The site on ribosome maturation factor RimP poses a mixed chemical problem. Its strands expose tyrosines and histidines among polar side chains, and the surrounding loops are rich in glutamate, so a binder has to cover rings while making up for the water it strips from charged groups. The binder here is a nanobody. Nothing is measured at the bench: all structures are predicted, and each effect is judged from the computed interface.

Target sequence: MNSKKEIVSLIHDEFGKEEFLVSKANYNLIEVESDLWEFTIYFETKDSLSRVSELEEAISEPNPHFEATALLDKSSLNLNEGAVIEQVESWDENREENLSNVYYFEHASLENLKVEILKSDTEFIEALISGRTLINGSNGNKPDATVKTTPITFKKDKNLERSVM

Starting nanobody: QVQLVESGGGMVQPGGSLRLSCAASGFIVRSYYMSWVRRAPGKGPEWVSSITKRFGHELYADSVKGRFTISRDNAKNTLYLQMNSLKPEDTALYYCAKITGRRDGSKVDWGQGTQVTVSS

Here is the predicted structure of the unmutated complex.
Amino acid sequence: MNSKKEIVSLIHDEFGKEEFLVSKANYNLIEVESDLWEFTIYFETKDSLSRVSELEEAISEPNPHFEATALLDKSSLNLNEGAVIEQVESWDENREENLSNVYYFEHASLENLKVEILKSDTEFIEALISGRTLINGSNGNKPDATVKTTPITFKKDKNLERSVM
Amino acid sequence: QVQLVESGGGMVQPGGSLRLSCAASGFIVRSYYMSWVRRAPGKGPEWVSSITKRFGHELYADSVKGRFTISRDNAKNTLYLQMNSLKPEDTALYYCAKITGRRDGSKVDWGQGTQVTVSS
């Protein structure tokens, strides 16, 4: 039996698919206000399995990484197996920033975030991640690519230093 | 008002070390995605390193991986870039950047830069 690879795909509307190996993935769940929780995932990549030629002119080519947050209340706070967590709009008026971003050449929002929990225990979740983002800008400020993953195992971040300063 | 002030650049021989500092005011460094970007003579900007806002994950360009270390000091509200094993090709003007995701893209707040020169 071969080990299962964790892959994120960037599926461009106008040109091909790019695939990257996931190297690190974490999540955290923090109550930031009364009855307001931030469920945040992070994952980064270490290698490309494929890239599109339309983007090969970049001077610096970091592998993409992702940091995405869904805002939950007590009624929606559910990280159990089978749960689906969604954050349709990345923009947060109160923070005046995006809740979710893709970092690839530039920083862009990750819209229509969906996290499908496949497995859950006290130390890890395994989930599918999807959403829409802007990579090339060929459609103005509207998303032009789909983010889609295989199952990714997110380790719970036990560093609770998310305190507001 | 957001301000970023880089320091710690200078002249050094190949193999040497420098530590760059980016003193920030008008915002809390820990709460934002922060980057180091460099611009060599006659070249466009090149991303060097970033540190993420939530988890503090460190990311590096392949050309500096293993030699450079990004960090932050929350008490001093300061971002650092420790540069070891410096090479002539590391010669550049180094900028600290605060990057904020916005509705219509991203906003980048830049410092003025600090010069690093690596030569024999």
């Amino acid at each position: 039996m071969n080990s299962k690879k964790e892959i994120v795909s960037l599926i461009h509307d106008e040109f091909g698919k790019e695939e990257f190996l996931v190297s690190k993935a974490n999540y955290n769940l923090i109550e930031v206000e009364s009855d307001l929780w931030e469920f945040t995932i992070y994952f980064e990549t270490k290698d490309s399995l494929s890239r599109v030629s339309e983007l090969e002119e970049a001077i610096s080519e970091p592998n993409p990484h992702f940091e995405a947050t869904a805002l939950l209340d007590k009624s929606s706070l559910n990280l159990n197996e089978g749960a689906v967590i969604e954050q349709v709009e990345s923009w947060d008026e109160n923070r005046e920033e995006n809740l979710s971003n893709v970092y690839y050449f530039e920083h862009a929002s990750l819209e229509n975030l969906k996290v499908e929990i496949l497995k859950s225990d006290t130390e890890f979740i395994e989930a599918l991640i999807s959403g829409r983002t802007l990579i090339n800008g060929s459609n103005g400020n509207k998303p032009d690519a789909t983010v889609k993953t295989t199952p990714i195992t997110f380790k719970k971040d036990k560093n609770l230093e998310r305190s507001v300063m | 008002q957001v301000q970023l002030v880089e320091s710690g650049g200078g002249m050094v021989q190949p193999g040497g070390s420098l530590r760059l500092s980016c003193a920030a005011s008008g915002f809390i460094v820990r709460s934002y995605y922060m980057s180091w970007v460099r611009r060599a003579p006659g070249k466009g900007p090149e991303w060097v390193s970033s540190i993420t806002k939530r988890f503090g994950h460190e990311l590096y360009a392949d050309s500096v991986k293993g030699r450079f270390t990004i960090s932050r000091d929350n008490a001093k509200n300061t971002l650092y870039l420790q540069m070891n094993s410096l090479k002539p090709e590391d010669t550049a003007l180094y900028y600290c950047a605060k990057i904020t995701g916005r509705r219509d893209g991203s906003k980048v707040d830049w410092g003025q830069g600090t010069q690093v020169t690596v030569s024999s």

Numbering runs sequentially along each chain, with no antibody scheme. Residues belong to the nanobody unless marked as the target's. Each mutant is made from, and compared with, the incumbent, the best design so far.

The I28A/R54K/D104G mutant is predicted to bind worse than the starting design. In CDR2, R54 forms a salt bridge with target E38 and rests on target T40, while I28 and D104 only graze the surface. The mutant cannot be placed reliably, so no single swap takes the blame.

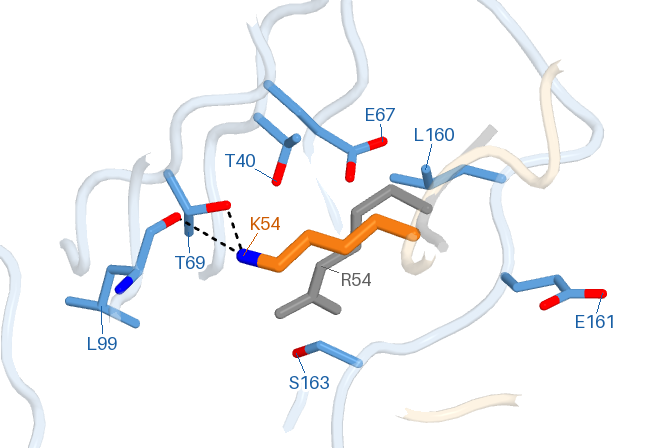
R54K near target T40, E67 and T69, with the old side chain gray, the new one orange and target residues blue. Here and below, any dashes link polar atoms that lie close in one sampled model; the text counts only contacts that most of the models share.

With H57F included, the nanobody is expected to outbind the incumbent. This CDR2 histidine lies against target K24 and Y42 and hydrogen-bonds to target N26. Phenylalanine trades that bond for packing and also reaches target R162, although L59 loses touch with target E44. A nonpolar ring may better suit the tyrosine and the aliphatic stems of lysine and arginine. H57F is carried forward.

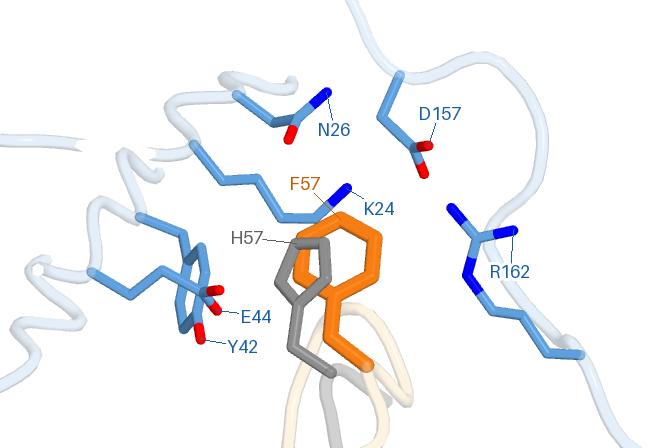
H57F among target K24, N26, Y42 and R162.

The L59N/G105N swaps severely compromise predicted affinity. L59 in CDR2 leans on target H65, whereas G105 in CDR3 only brushes target H107. Losing leucine's nonpolar cover is a plausible cost, but the swaps come together and yield no trustworthy structure.

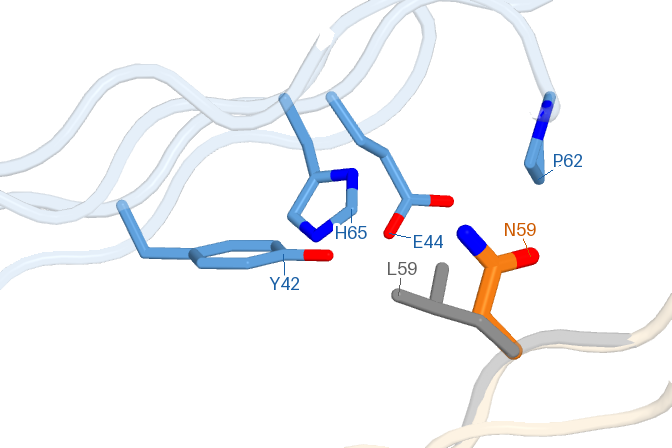
L59N, overlaid on the incumbent's pose, near target E44 and H65.

The F55V mutant is predicted to bind far worse. From CDR2, F55 spreads across target N26, Y27, N28, T40, Y42 and D157. The mutant's placement is uncertain, but short, branched valine probably cannot fill the space the ring occupies.

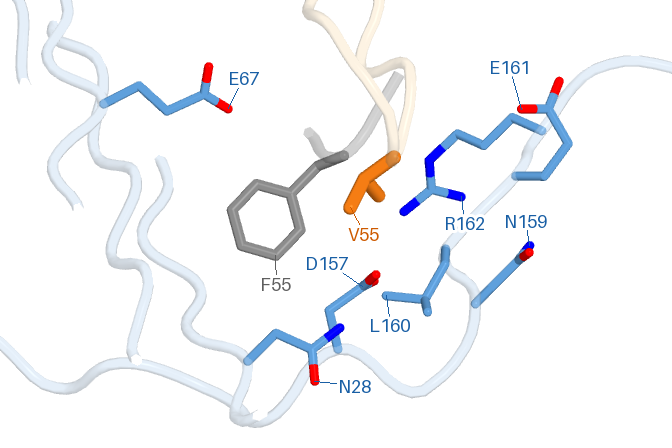
F55V, overlaid on the incumbent's pose, near target N28, E67 and D157.

As long as it carries Y33E/F55Y/G101L, the binder is expected to fall far behind the incumbent. Y33 in CDR1 hydrogen-bonds to target H65 and nestles against target Y103 and H107, while G101 pairs backbones with target N98. The swaps replace a ring with a charge, add a hydroxyl to closely packed F55 and restrict a flexible glycine position. Any could hurt, and no dependable model separates them.

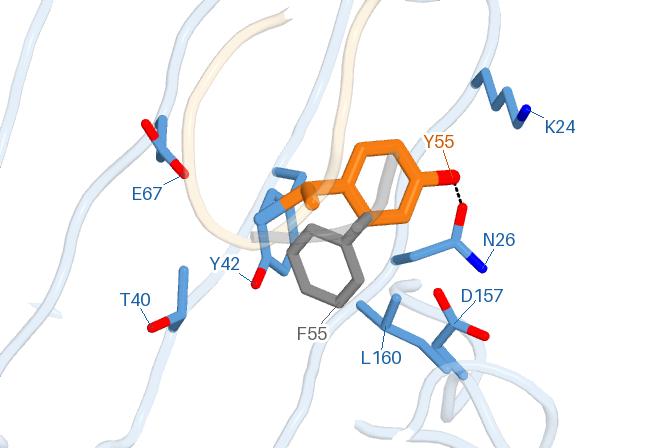
F55Y among target N26, T40, Y42 and D157.

The R103K swap boosts predicted affinity. The CDR3 arginine lies on target W91 and forms salt bridges with target E89 and E93. Lysine keeps the tryptophan contact and only the bridge to target E93, so the contacts do not explain the gain. R103K joins the incumbent.

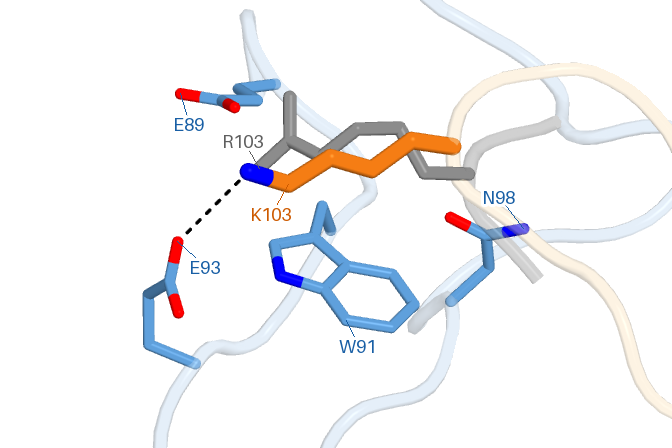
R103K beside target E89, W91 and E93.

The K53R mutant binds far worse, according to the prediction. K53 in CDR2 pairs with target E97, hydrogen-bonds to the backbone of target N98 and offers its own backbone to target E67. Arginine retains only the salt bridge, suggesting that its bulkier head fits poorly in the loop as it stands.

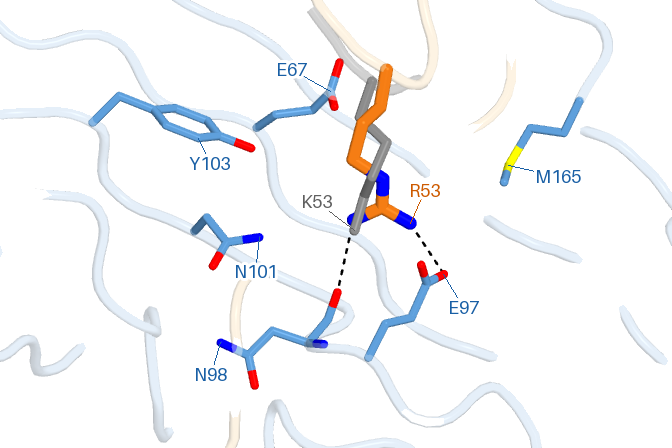
K53R near target E67, E97 and N98.

With I99N in place, the binder is expected to trail the incumbent badly. I99 in CDR3 sits against target H107. Asparagine may give up that packing without a good polar contact in return, though the modelled complex is too uncertain to tell.

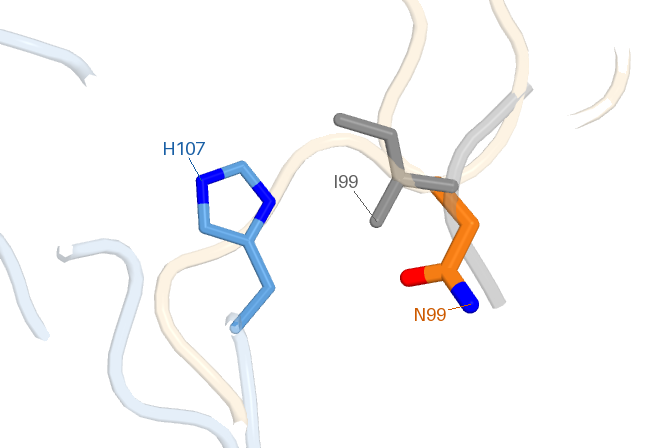
I99N, overlaid on the incumbent's pose, beside target H107.

The T52H/R54Y/I99S swaps sharply reduce computed affinity. T52 in CDR2 tucks against target Y42 and hydrogen-bonds to target E67, and R54 now bonds to target T69 as well as target E38. New rings could crowd this patch, and serine offers target H107 less surface, but no convincing arrangement emerges to test either idea.

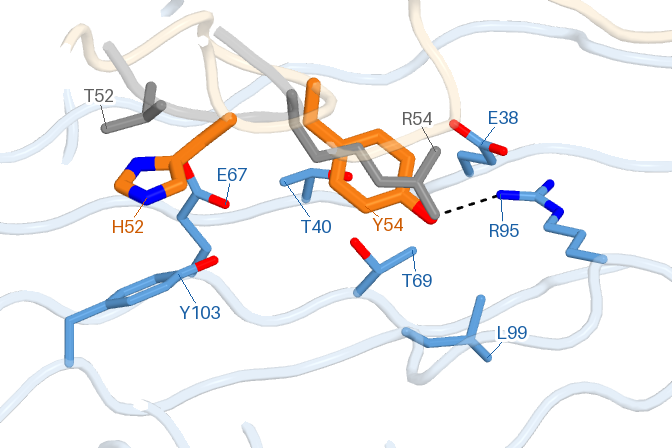
R54Y and T52H near target E38, T40, E67 and T69.

The K53E/R54N/D104Q mutant is predicted to bind far worse, and its position on the target is unresolved. It removes the positive charges that meet target E97 and E38 and alters the CDR3 residue touching target N141. Repulsion between the new glutamate and target E97 may contribute.

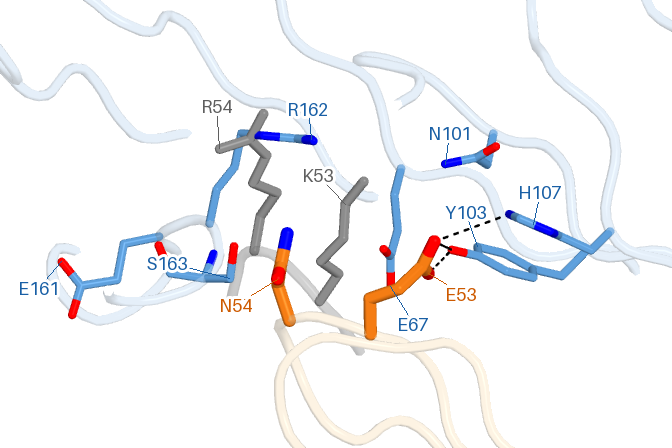
R54N and K53E near target E67, N101 and Y103.

Carrying Y33R, the nanobody is expected to underperform the incumbent by a wide margin. Y33 currently hydrogen-bonds to target E61 and H65 and packs with target H65 and Y103. No reliable structure results, but arginine also donates hydrogen bonds, so what it lacks is probably the ring's shape.

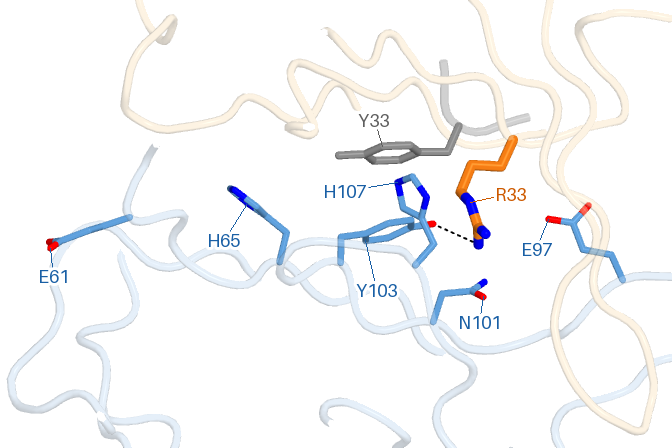
Y33R among target E61, H65 and Y103.

The L59S/R102K swaps greatly weaken predicted binding and leave the docking unsettled. L59 covers target E44 and H65. R102 bonds to target N98 through its backbone, which lysine could also do, making the lost leucine the likelier, though unproven, cause.

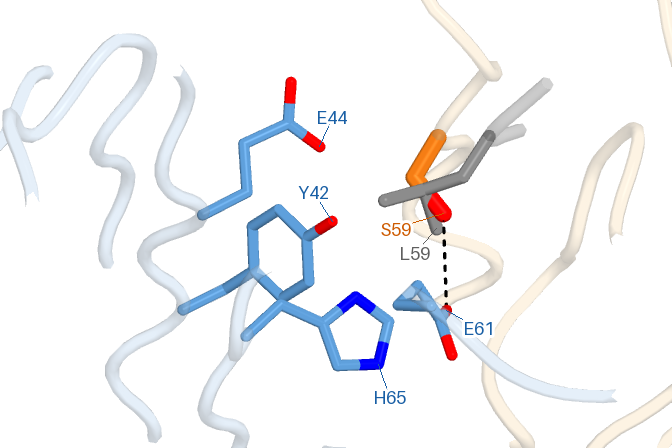
L59S near target Y42, E44 and H65.

The R30F/T52Q/S106L mutant is computed to bind far worse. Each original side chain makes a hydrogen bond: R30 in CDR1 to the backbone of target S163, T52 to target E67, and S106 in CDR3 to the backbone of target E106. Phenylalanine and leucine side chains cannot do this, and glutamine may be too long. Without a credible complex, these remain guesses.

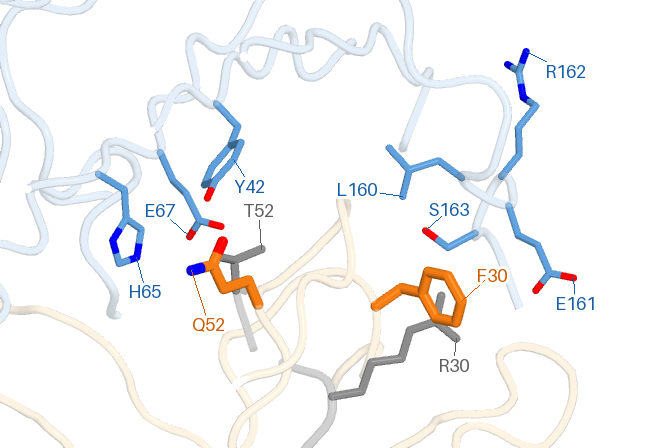
T52Q and R30F with target Y42, E67, R162 and S163.

With R54F included, predicted binding tracks the incumbent closely. The salt bridge to target E38 and the hydrogen bond to target T69 disappear, as does the bond from F55's backbone to target R162. The ring keeps the contacts with target T40 and E67 and adds target N28 and I30, so packing seems to offset the polar losses. The swap is not kept.

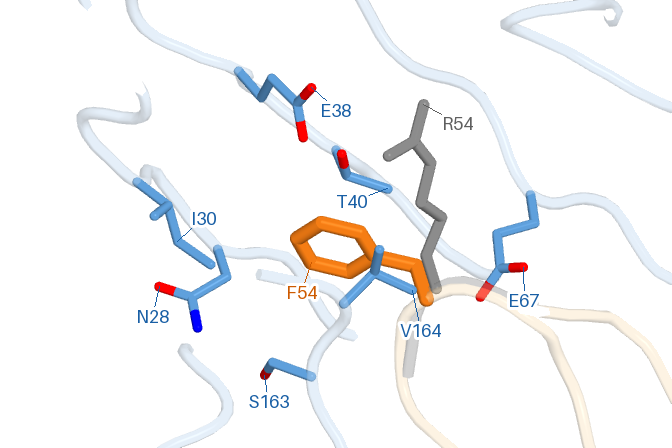
R54F among target N28, I30, E38 and T40.

The T52E/K53Q swaps cut predicted affinity steeply. They put an acid where threonine bonds to target E67 and remove the charge paired with target E97. Both look unfavorable beside these glutamates, although the new contacts cannot be read with confidence.

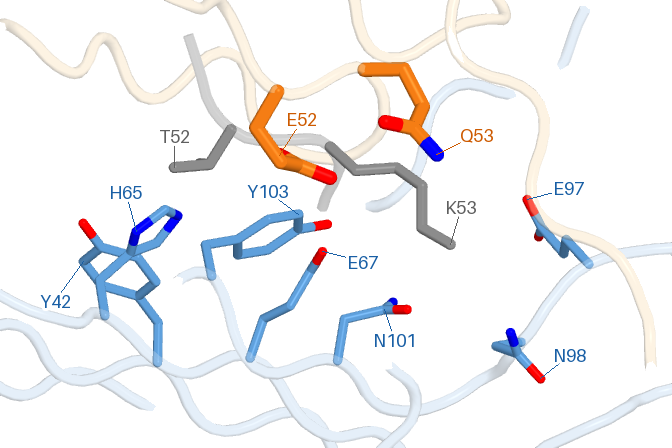
K53Q and T52E near target Y42, E67 and E97.

The K53R/R54K mutant is predicted to bind better. R53 keeps the backbone bond to target E67 but lies against target E97 without a salt bridge. K54 preserves the bridge to target E38, loses the bond to target T69 and pairs backbones with target V164, while G101's backbone gains a bond to target E97. Since K53R alone fares far worse, the slimmer lysine next door may let arginine settle. Both swaps are carried forward.

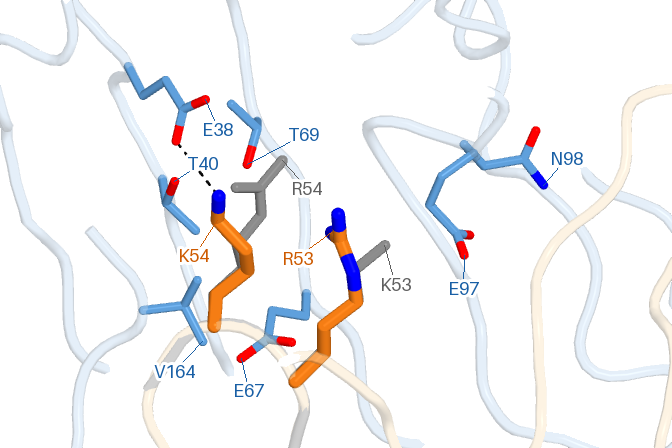
R54K and K53R with target E38, E67, E97 and V164.

With G101D/D104G added, the binder is expected to underperform the incumbent. D101 replaces glycine's bond to target E97 with bonds to target N98, N101, Y103 and H107, but G104 loses the backbone bond to target N141. Framework W47 leaves target P62, S106 releases target E106, and K54 approaches the like charge of target R95. These costs may outweigh the new bonds.

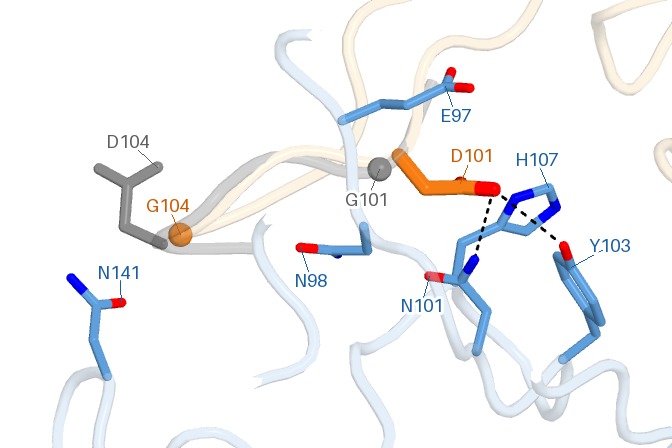
G101D and D104G with target N98, N101, H107 and N141.

The I99D/G101D/D104G swaps raise predicted affinity. D99 still packs against target H107 and now hydrogen-bonds to it. D101 settles on target E97 and N98, the backbone of G104 bonds to target S109, and both R53 and K54 gain salt bridges to target E97. The W47 and S106 losses recur, as does the approach to target R95. Only I99D distinguishes this mutant from the previous one, so it turns the result in this background, perhaps by engaging the histidine and letting CDR3 lie differently. All three swaps are kept.

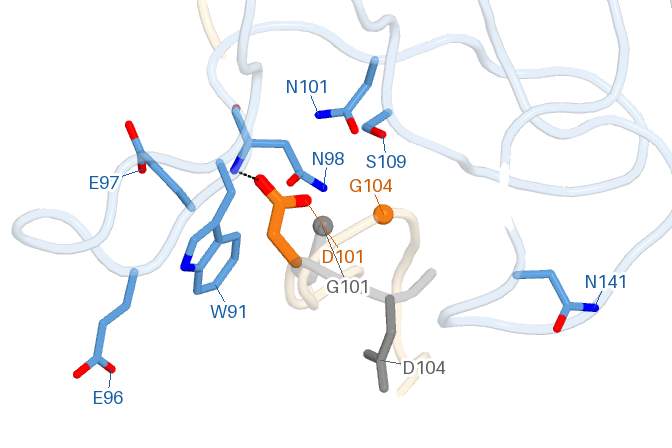
G101D and D104G with target W91, E97, N98 and S109.

The I99D/G101D/D104G mutant is the best design overall. In full it carries K53R/R54K/H57F/I99D/G101D/R103K/D104G, has a confidently modelled interface and is predicted to bind far better than the start.

Final sequence: QVQLVESGGGMVQPGGSLRLSCAASGFIVRSYYMSWVRRAPGKGPEWVSSITRKFGFELYADSVKGRFTISRDNAKNTLYLQMNSLKPEDTALYYCAKDTDRKGGSKVDWGQGTQVTVSS

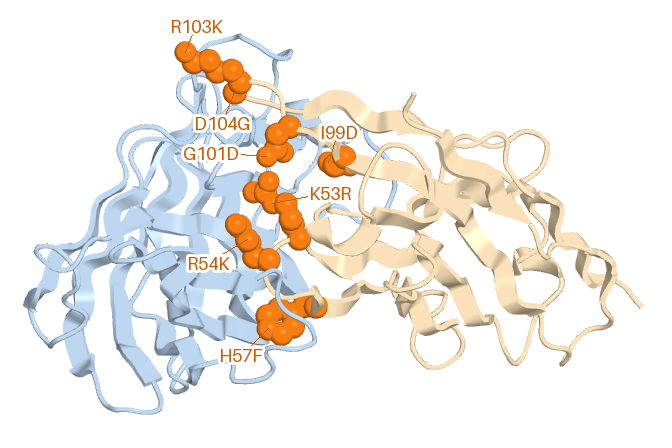
The final complex, with the target pale blue, the nanobody pale orange and side chains that differ from the start as orange spheres.

The predictions favor an aromatic core over the target's strands: phenylalanines at binder positions 55 and 57 around target Y42, and tyrosine at 33 against target H65 and Y103. Valine at 55 and arginine at 33 are each strongly disfavored. Small, hydrogen-bonding T52 and nonpolar L59 look worth keeping, though they are only ever changed alongside other residues.

Toward the target's glutamates, the predictions favor positive side chains: arginine at binder position 53 together with lysine at 54, facing target E97 and E38. Phenylalanine is tolerated at 54 beside K53, but arginines at both positions are best avoided, as are combinations that remove the positive charge at 53. In CDR3 they favor lysine at 103 on target W91, and aspartate at 99 bonded to target H107, accompanied by D101 and G104. That pair without D99 is disfavored, as is a lone asparagine at 99, so swaps within these loops are best judged together.